The target was an archaeal cobalamin adenosyltransferase-like domain-containing protein.

Target sequence: MVYTGRGDRGRTDLSSGERVSKSSERIEAYGTVDELNSLLGVCRSFTEDKDKEIEEIQNELHILQAELANREPETKVTEENTERLEGLCDKYQEECPPLTSFILAGGTESAAQLHNARSVARRAERRIVRLDQDEELREEVLAYINRLSDLFFLMARHENYLNDVEEKNPRY

Starting minibinder sequence: GVRELIERVAAFPPSRREAVELLYNAFKAEGVPEELLAPLKAQQREPASVERIVELARELLAEVEQ

All structures and effects on binding described here were computed, and none was tested by experiment.

## Mutant 1: E21→V

E21→V, in the binder's second helix, was predicted to be very harmful relative to the starting design, which remained the template. The glutamate had rested against target Q93 and L99 and hydrogen-bonded to the L99 backbone. Valine kept only the packing with L99, and binder links to target R122, D150 and E86 also went, suggesting that the polar contact helped seat the helix.

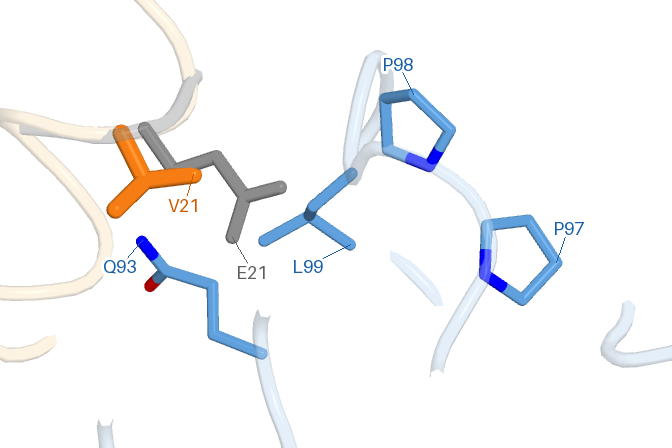
E21→V beside target Q93 and L99, with the old side chain gray, the new one orange and target residues blue. Here and below, any dashes link polar atoms that lie close in one sampled model; only those that persist from model to model count as bonds in the text.

## Mutant 2: E18→Q

E18→Q was predicted to be harmless but no improvement, so it was not kept. Glutamine stayed against target F153 while giving up the contact with L99 and the salt bridge to R118. That charge pair therefore appeared dispensable.

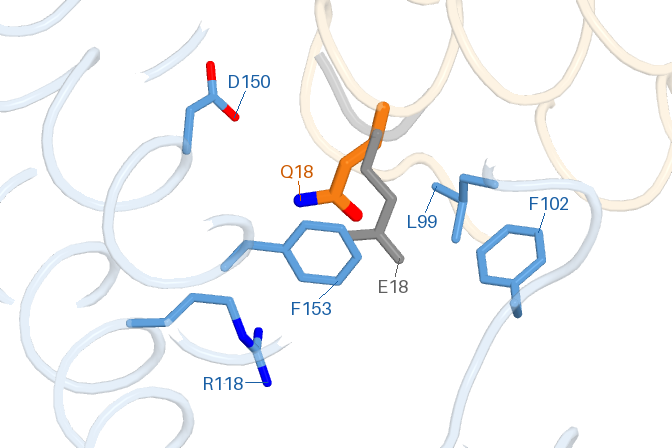
E18→Q among target L99, R118 and F153.

## Mutant 3: R17→N and R45→K

With R17→N and R45→K, the modelled interaction got weaker. Binder R17 had formed salt bridges with target E86 and D90, and binder R45 with D90. The short asparagine contacted only target D150, and the lysine merely grazed R147. Leaving the acidic patch unpaired was a plausible cause, though neither mutation could be singled out.

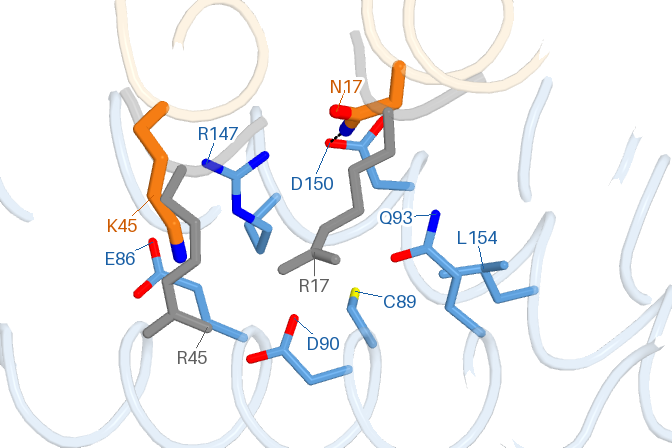
R17→N and R45→K near target E86, D90, R147 and D150.

## Mutant 4: S15→V

S15→V, in the loop before the binder's second helix, was computed to be favorable and entered the template. Serine had offered a hydrogen bond to target D150. Valine instead nestled among target R118, R122, S149, D150 and F153. Despite their charges, the arginines have nonpolar stems, which together with the aromatic ring probably suited a small hydrophobic side chain.

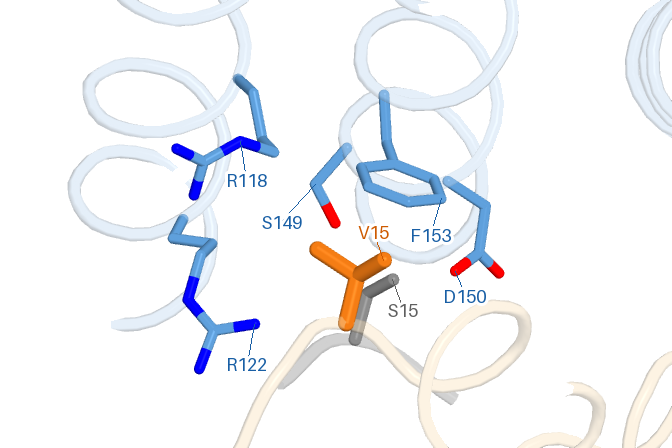
S15→V among target R118, R122, S149, D150 and F153.

## Mutant 5: L5→A, R8→Y, R17→I and E18→M

Combining L5→A, R8→Y, R17→I and E18→M made the design much less likely to bind, by the model. Alanine lost hold of target F102, although the tyrosine and methionine both reached it. Isoleucine lay against target D150, F153 and L154 but could not reproduce the arginine's bonds to E86, D90 and Q93. The added nonpolar contact apparently did not repay these losses.

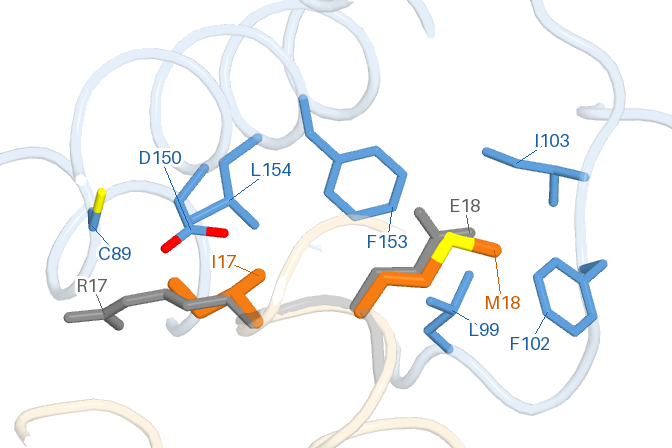
R17→I and E18→M near target L99, F102, D150, F153 and L154.

## Mutant 6: F12→N and E46→K

Together, F12→N and E46→K were predicted to be helpful, and both were carried forward. Binder position 12 only brushed target F102 before and after. At loop position 46, a glutamate that had hardly met target R147 became a lysine that formed a salt bridge with E86, while binder R17 lost its own bridge to that residue. More positive charge near the acidic patch may explain the gain, but neither mutation was tried alone.

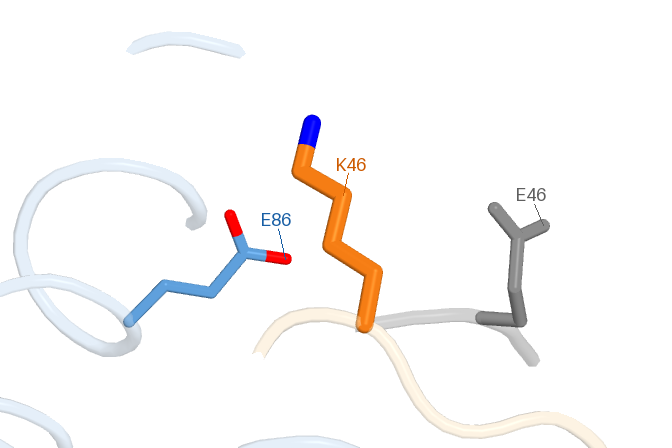
E46→K beside target E86.

## Mutant 7: P14→D, E21→R, L22→M and P47→F

The set P14→D, E21→R, L22→M and P47→F was computed to be strongly unfavorable. The binder could not be placed reliably, so its new contacts were unknown. In the template, binder P14, E21 and L22 had all touched the target loop from L99 to F102, and disturbing them together may have undone that attachment.

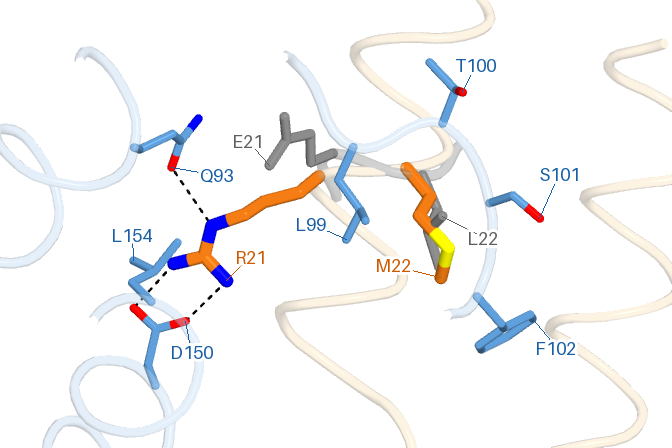
E21→R and L22→M with target Q93 and L99 through F102.

## Mutant 8: R17→W

R17→W made the modelled interaction much weaker. Tryptophan kept the hydrogen bonds to target Q93 and D150 and spread onto R147 and L154, but it could not form the salt bridge with D90. Binder K46 also stopped packing against target E86, and binder E21 lost its bond to Q93. In this template, broader coverage seemingly did not make up for those losses.

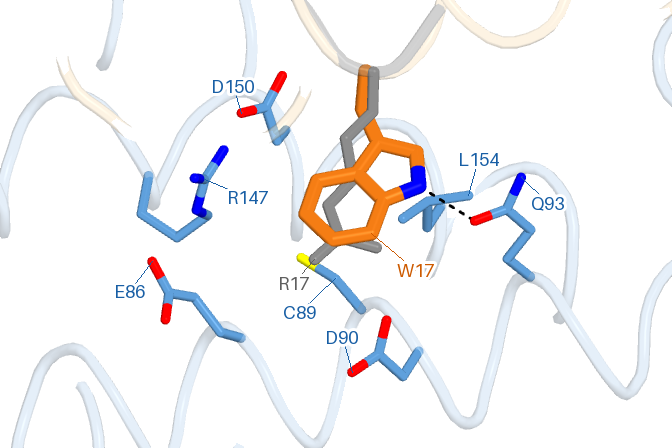
R17→W among target D90, Q93, R147, D150 and L154.

## Mutant 9: R17→E

The charge reversal R17→E was predicted to be very harmful, and no dependable arrangement of the complex emerged. The arginine had paired with target D90 and lain against D150, so a glutamate there would probably have been repelled by both.

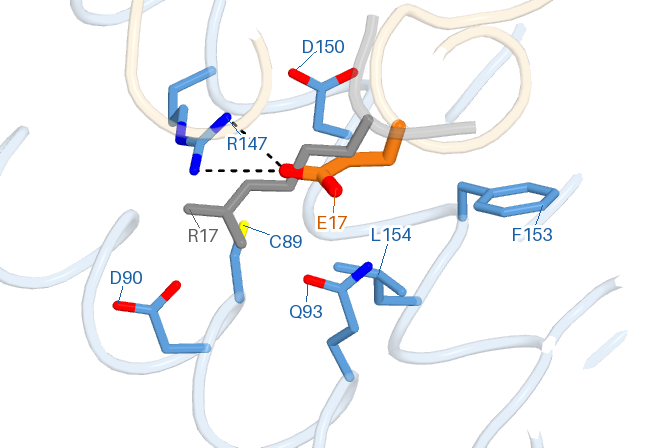
R17→E with target D90, Q93 and D150.

## Mutant 10: V9→M, E18→L, R45→A and K46→D

With V9→M, E18→L, R45→A and K46→D, the design was far less likely to bind, by the model. Its position on the target was too uncertain for contacts to be read. The mutations removed the positive charges through which binder R45 and K46 had paired with target D90 and E86, a plausible cost, though changes in packing at binder positions 9 and 18 could also have contributed.

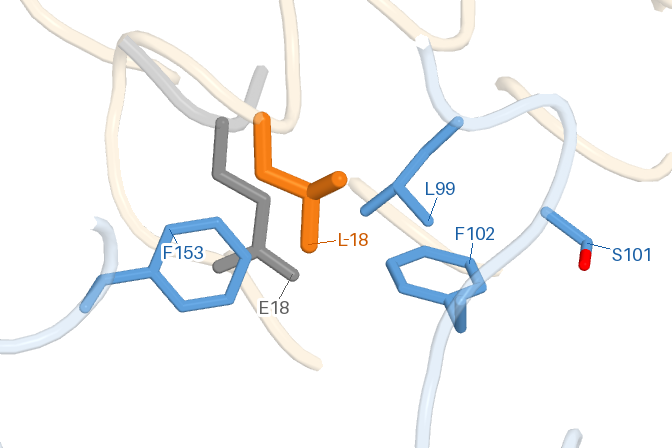
E18→L with target L99, F102 and F153.

## Mutant 11: R45→E

R45→E, in the binder's third helix, was computed to be unfavorable. The salt bridge to target D90 disappeared, leaving the glutamate only skimming E86 and R147, and neighboring binder K46 no longer packed against E86. This single mutation supported a preference for positive charge opposite the acidic patch.

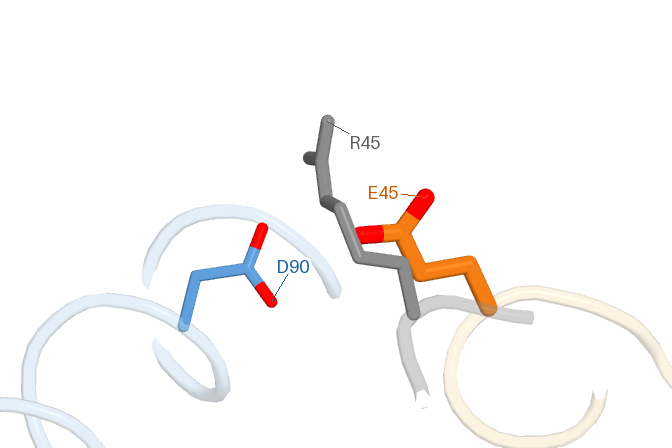
R45→E near target D90.

## Mutant 12: R8→E, P13→R, R17→W and P47→I

The modelled interaction got stronger with R8→E, P13→R, R17→W and P47→I, and all four joined the template. Binder P47 had scarcely reached the target, whereas isoleucine settled against target L142, A143 and N146. Binder position 8 shifted from target Y172 to F102, and position 13 kept its backbone hydrogen bond to R122. Tryptophan covered target E86, C89, D90, R147, D150 and L154 while retaining the hydrogen bonds to Q93 and D150. Binder R16 also gained a salt bridge with target E125.

Because R17→W alone had been predicted to be very harmful, its effect seemed to depend on its companions or to be outweighed by them. The isoleucine's new hydrophobic contact was an attractive explanation, but no mutant isolated it.

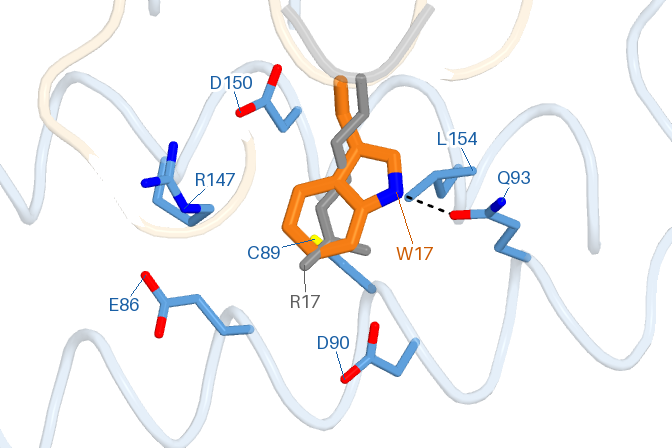
R17→W among target E86, C89, D90, Q93, R147, D150 and L154.

## Mutant 13: V15→P and E21→Q

Pairing V15→P with E21→Q was predicted to be very harmful. Proline touched only target R122 of the residues that had surrounded valine, and nearby binder R13 and R16 lost hydrogen bonds. Glutamine bonded to target Q93 but no longer to the L99 backbone. Either a distorted binder loop or that missing bond could have been responsible.

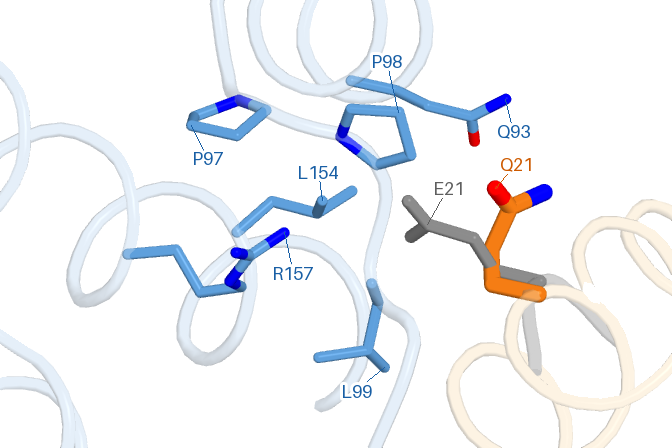
E21→Q beside target Q93, P97, P98 and L99.

## Mutant 14: L5→F, E21→Q, R45→Y and A48→V

L5→F, E21→Q, R45→Y and A48→V were together computed to be strongly unfavorable. Phenylalanine reached target F102, and tyrosine made packing contacts and hydrogen bonds around E86, D90 and R147. However, the salt bridges of binder R45 were gone, glutamine let go of target L99, and binder position 48 lost its backbone bond to target N146. The new aromatic contacts were apparently a poor exchange.

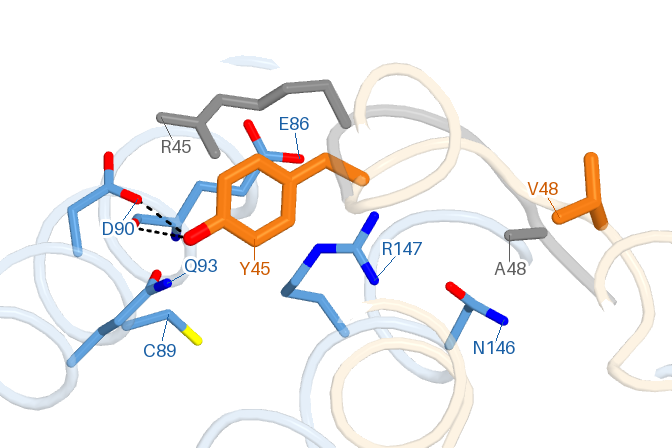
R45→Y and A48→V near target E86, D90, N146 and R147.

## Mutant 15: L22→Q

After L22→Q, the modelled interaction got much weaker. Leucine had lain along the target loop from L99 to F102. Glutamine kept most of that contact and added a hydrogen bond to the S101 backbone, but it left T100, and binder E21 lost both its packing and its bond with target L99. This surface probably preferred a nonpolar partner that also kept E21 in place.

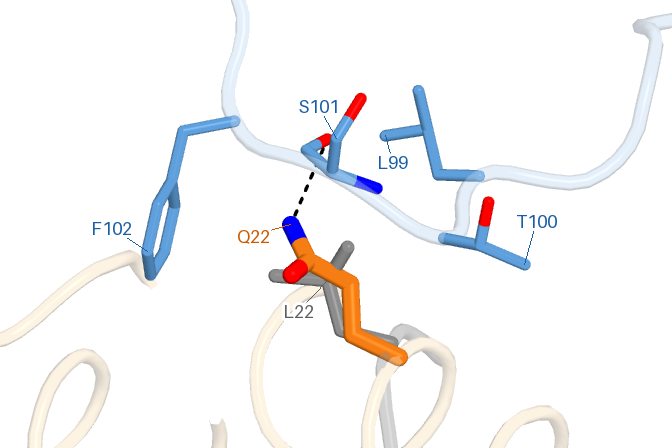
L22→Q against target L99, T100, S101 and F102.

## Mutant 16: V9→A, R13→E, Q44→E and R45→D

By the model, V9→A, R13→E, Q44→E and R45→D left the design much less likely to bind. Alanine nearly lost contact with target F102, binder position 13 lost its backbone bond to target R122, and aspartate forfeited the salt bridges to target E86 and D90. Binder position 44 kept its backbone bond to target R147. The result agreed with the earlier charge reversal at position 45, without isolating it.

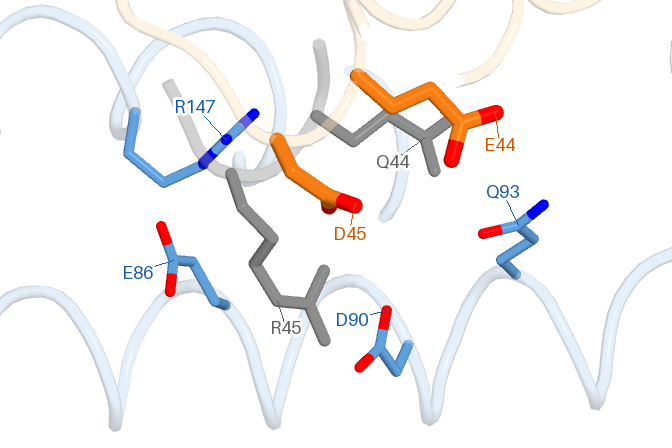
R45→D and Q44→E near target E86, D90, Q93 and R147.

## Mutant 17: E18→L and Q44→Y

E18→L with Q44→Y was predicted to be very harmful. Leucine added contacts with target L99 and F102, while tyrosine traded a backbone bond to target R147 for packing and a hydrogen bond with Q93. Binder R16 switched its salt bridge from target E125 to D150 and came close to the like-charged R147. These mixed changes did not clearly explain so large a decline.

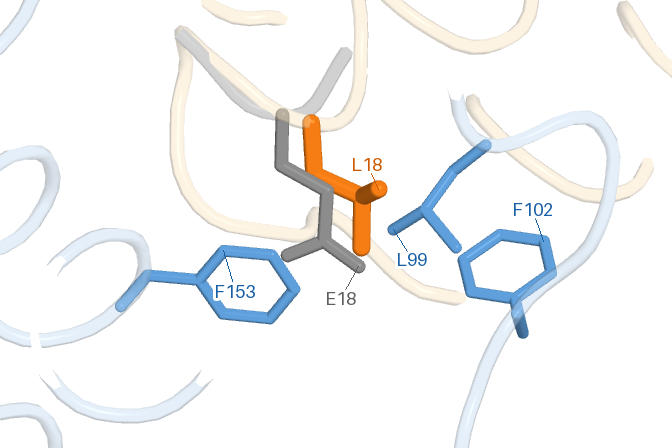
E18→L against target L99, F102 and F153.

## Mutant 18: L5→V, E21→G, Q44→E and I47→Q

The combination of L5→V, E21→G, Q44→E and I47→Q was computed to be strongly unfavorable. Binder position 5 had little contact to lose, but glycine removed the bond to the target L99 backbone. The new glutamate sat near target D90, another negative charge. Glutamine no longer reached target L142, and binder A48 lost its bond to N146. Any of these could have contributed.

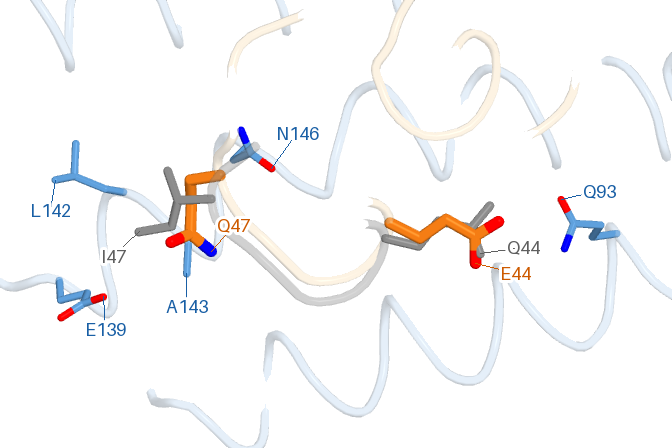
I47→Q and Q44→E with target Q93, L142, A143 and N146.

## Mutant 19: V15→K, W17→F, E18→Y and L22→W

V15→K, W17→F, E18→Y and L22→W made the modelled interaction far weaker. No trustworthy placement was found, so any explanation was tentative. Lysine may have been repelled by target R118 and R122, phenylalanine lacked tryptophan's hydrogen-bond donor, and the other two rings may have crowded the interface.

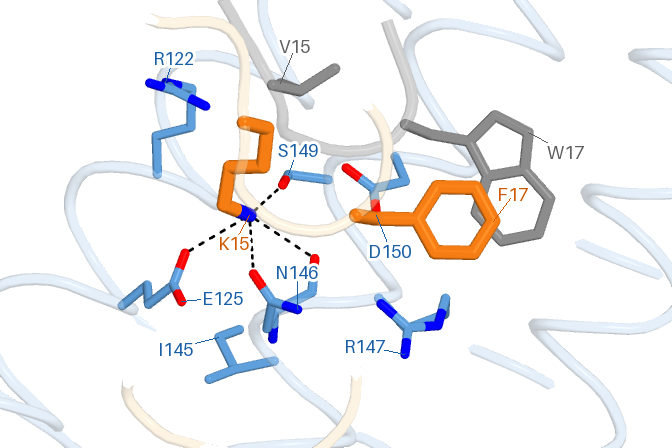
W17→F and V15→K with target R122, R147, S149 and D150.

## The final design and what the target favored

The best design was mutant 12, predicted to be far more likely to bind than the starting design, with a confidently modelled interface. It carried R8→E, F12→N, P13→R, S15→V, R17→W, E46→K and P47→I.

Final sequence: GVRELIEEVAANRPVRWEAVELLYNAFKAEGVPEELLAPLKAQQRKIASVERIVELARELLAEVEQ

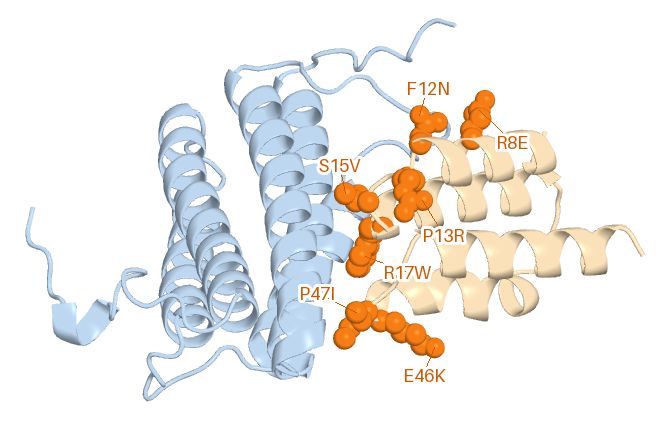
The final complex, with the target pale blue, the binder pale orange and side chains that differ from the start as orange spheres.

The predictions favored a small hydrophobic valine at binder position 15, between target R118, R122 and F153. Along the target loop from L99 to F102, they favored glutamate at binder position 21, bonded to the L99 backbone, and leucine at 22. Opposite target E86 and D90, they favored arginine at binder position 45. Lysine at 46 and isoleucine at 47, the latter against target L142, A143 and N146, were supported only as parts of combinations. Binder position 17 did best with a large side chain able to hydrogen-bond to target Q93: arginine, or tryptophan when its companion mutations were present. Position 18 tolerated glutamine in the starting design.

The predictions argued against acidic residues at binder positions 17 and 45, a polar replacement for L22, and any change that sacrificed the bond from E21 to the target backbone. Extra packing was not reliably favored when it came at the expense of established salt bridges or hydrogen bonds.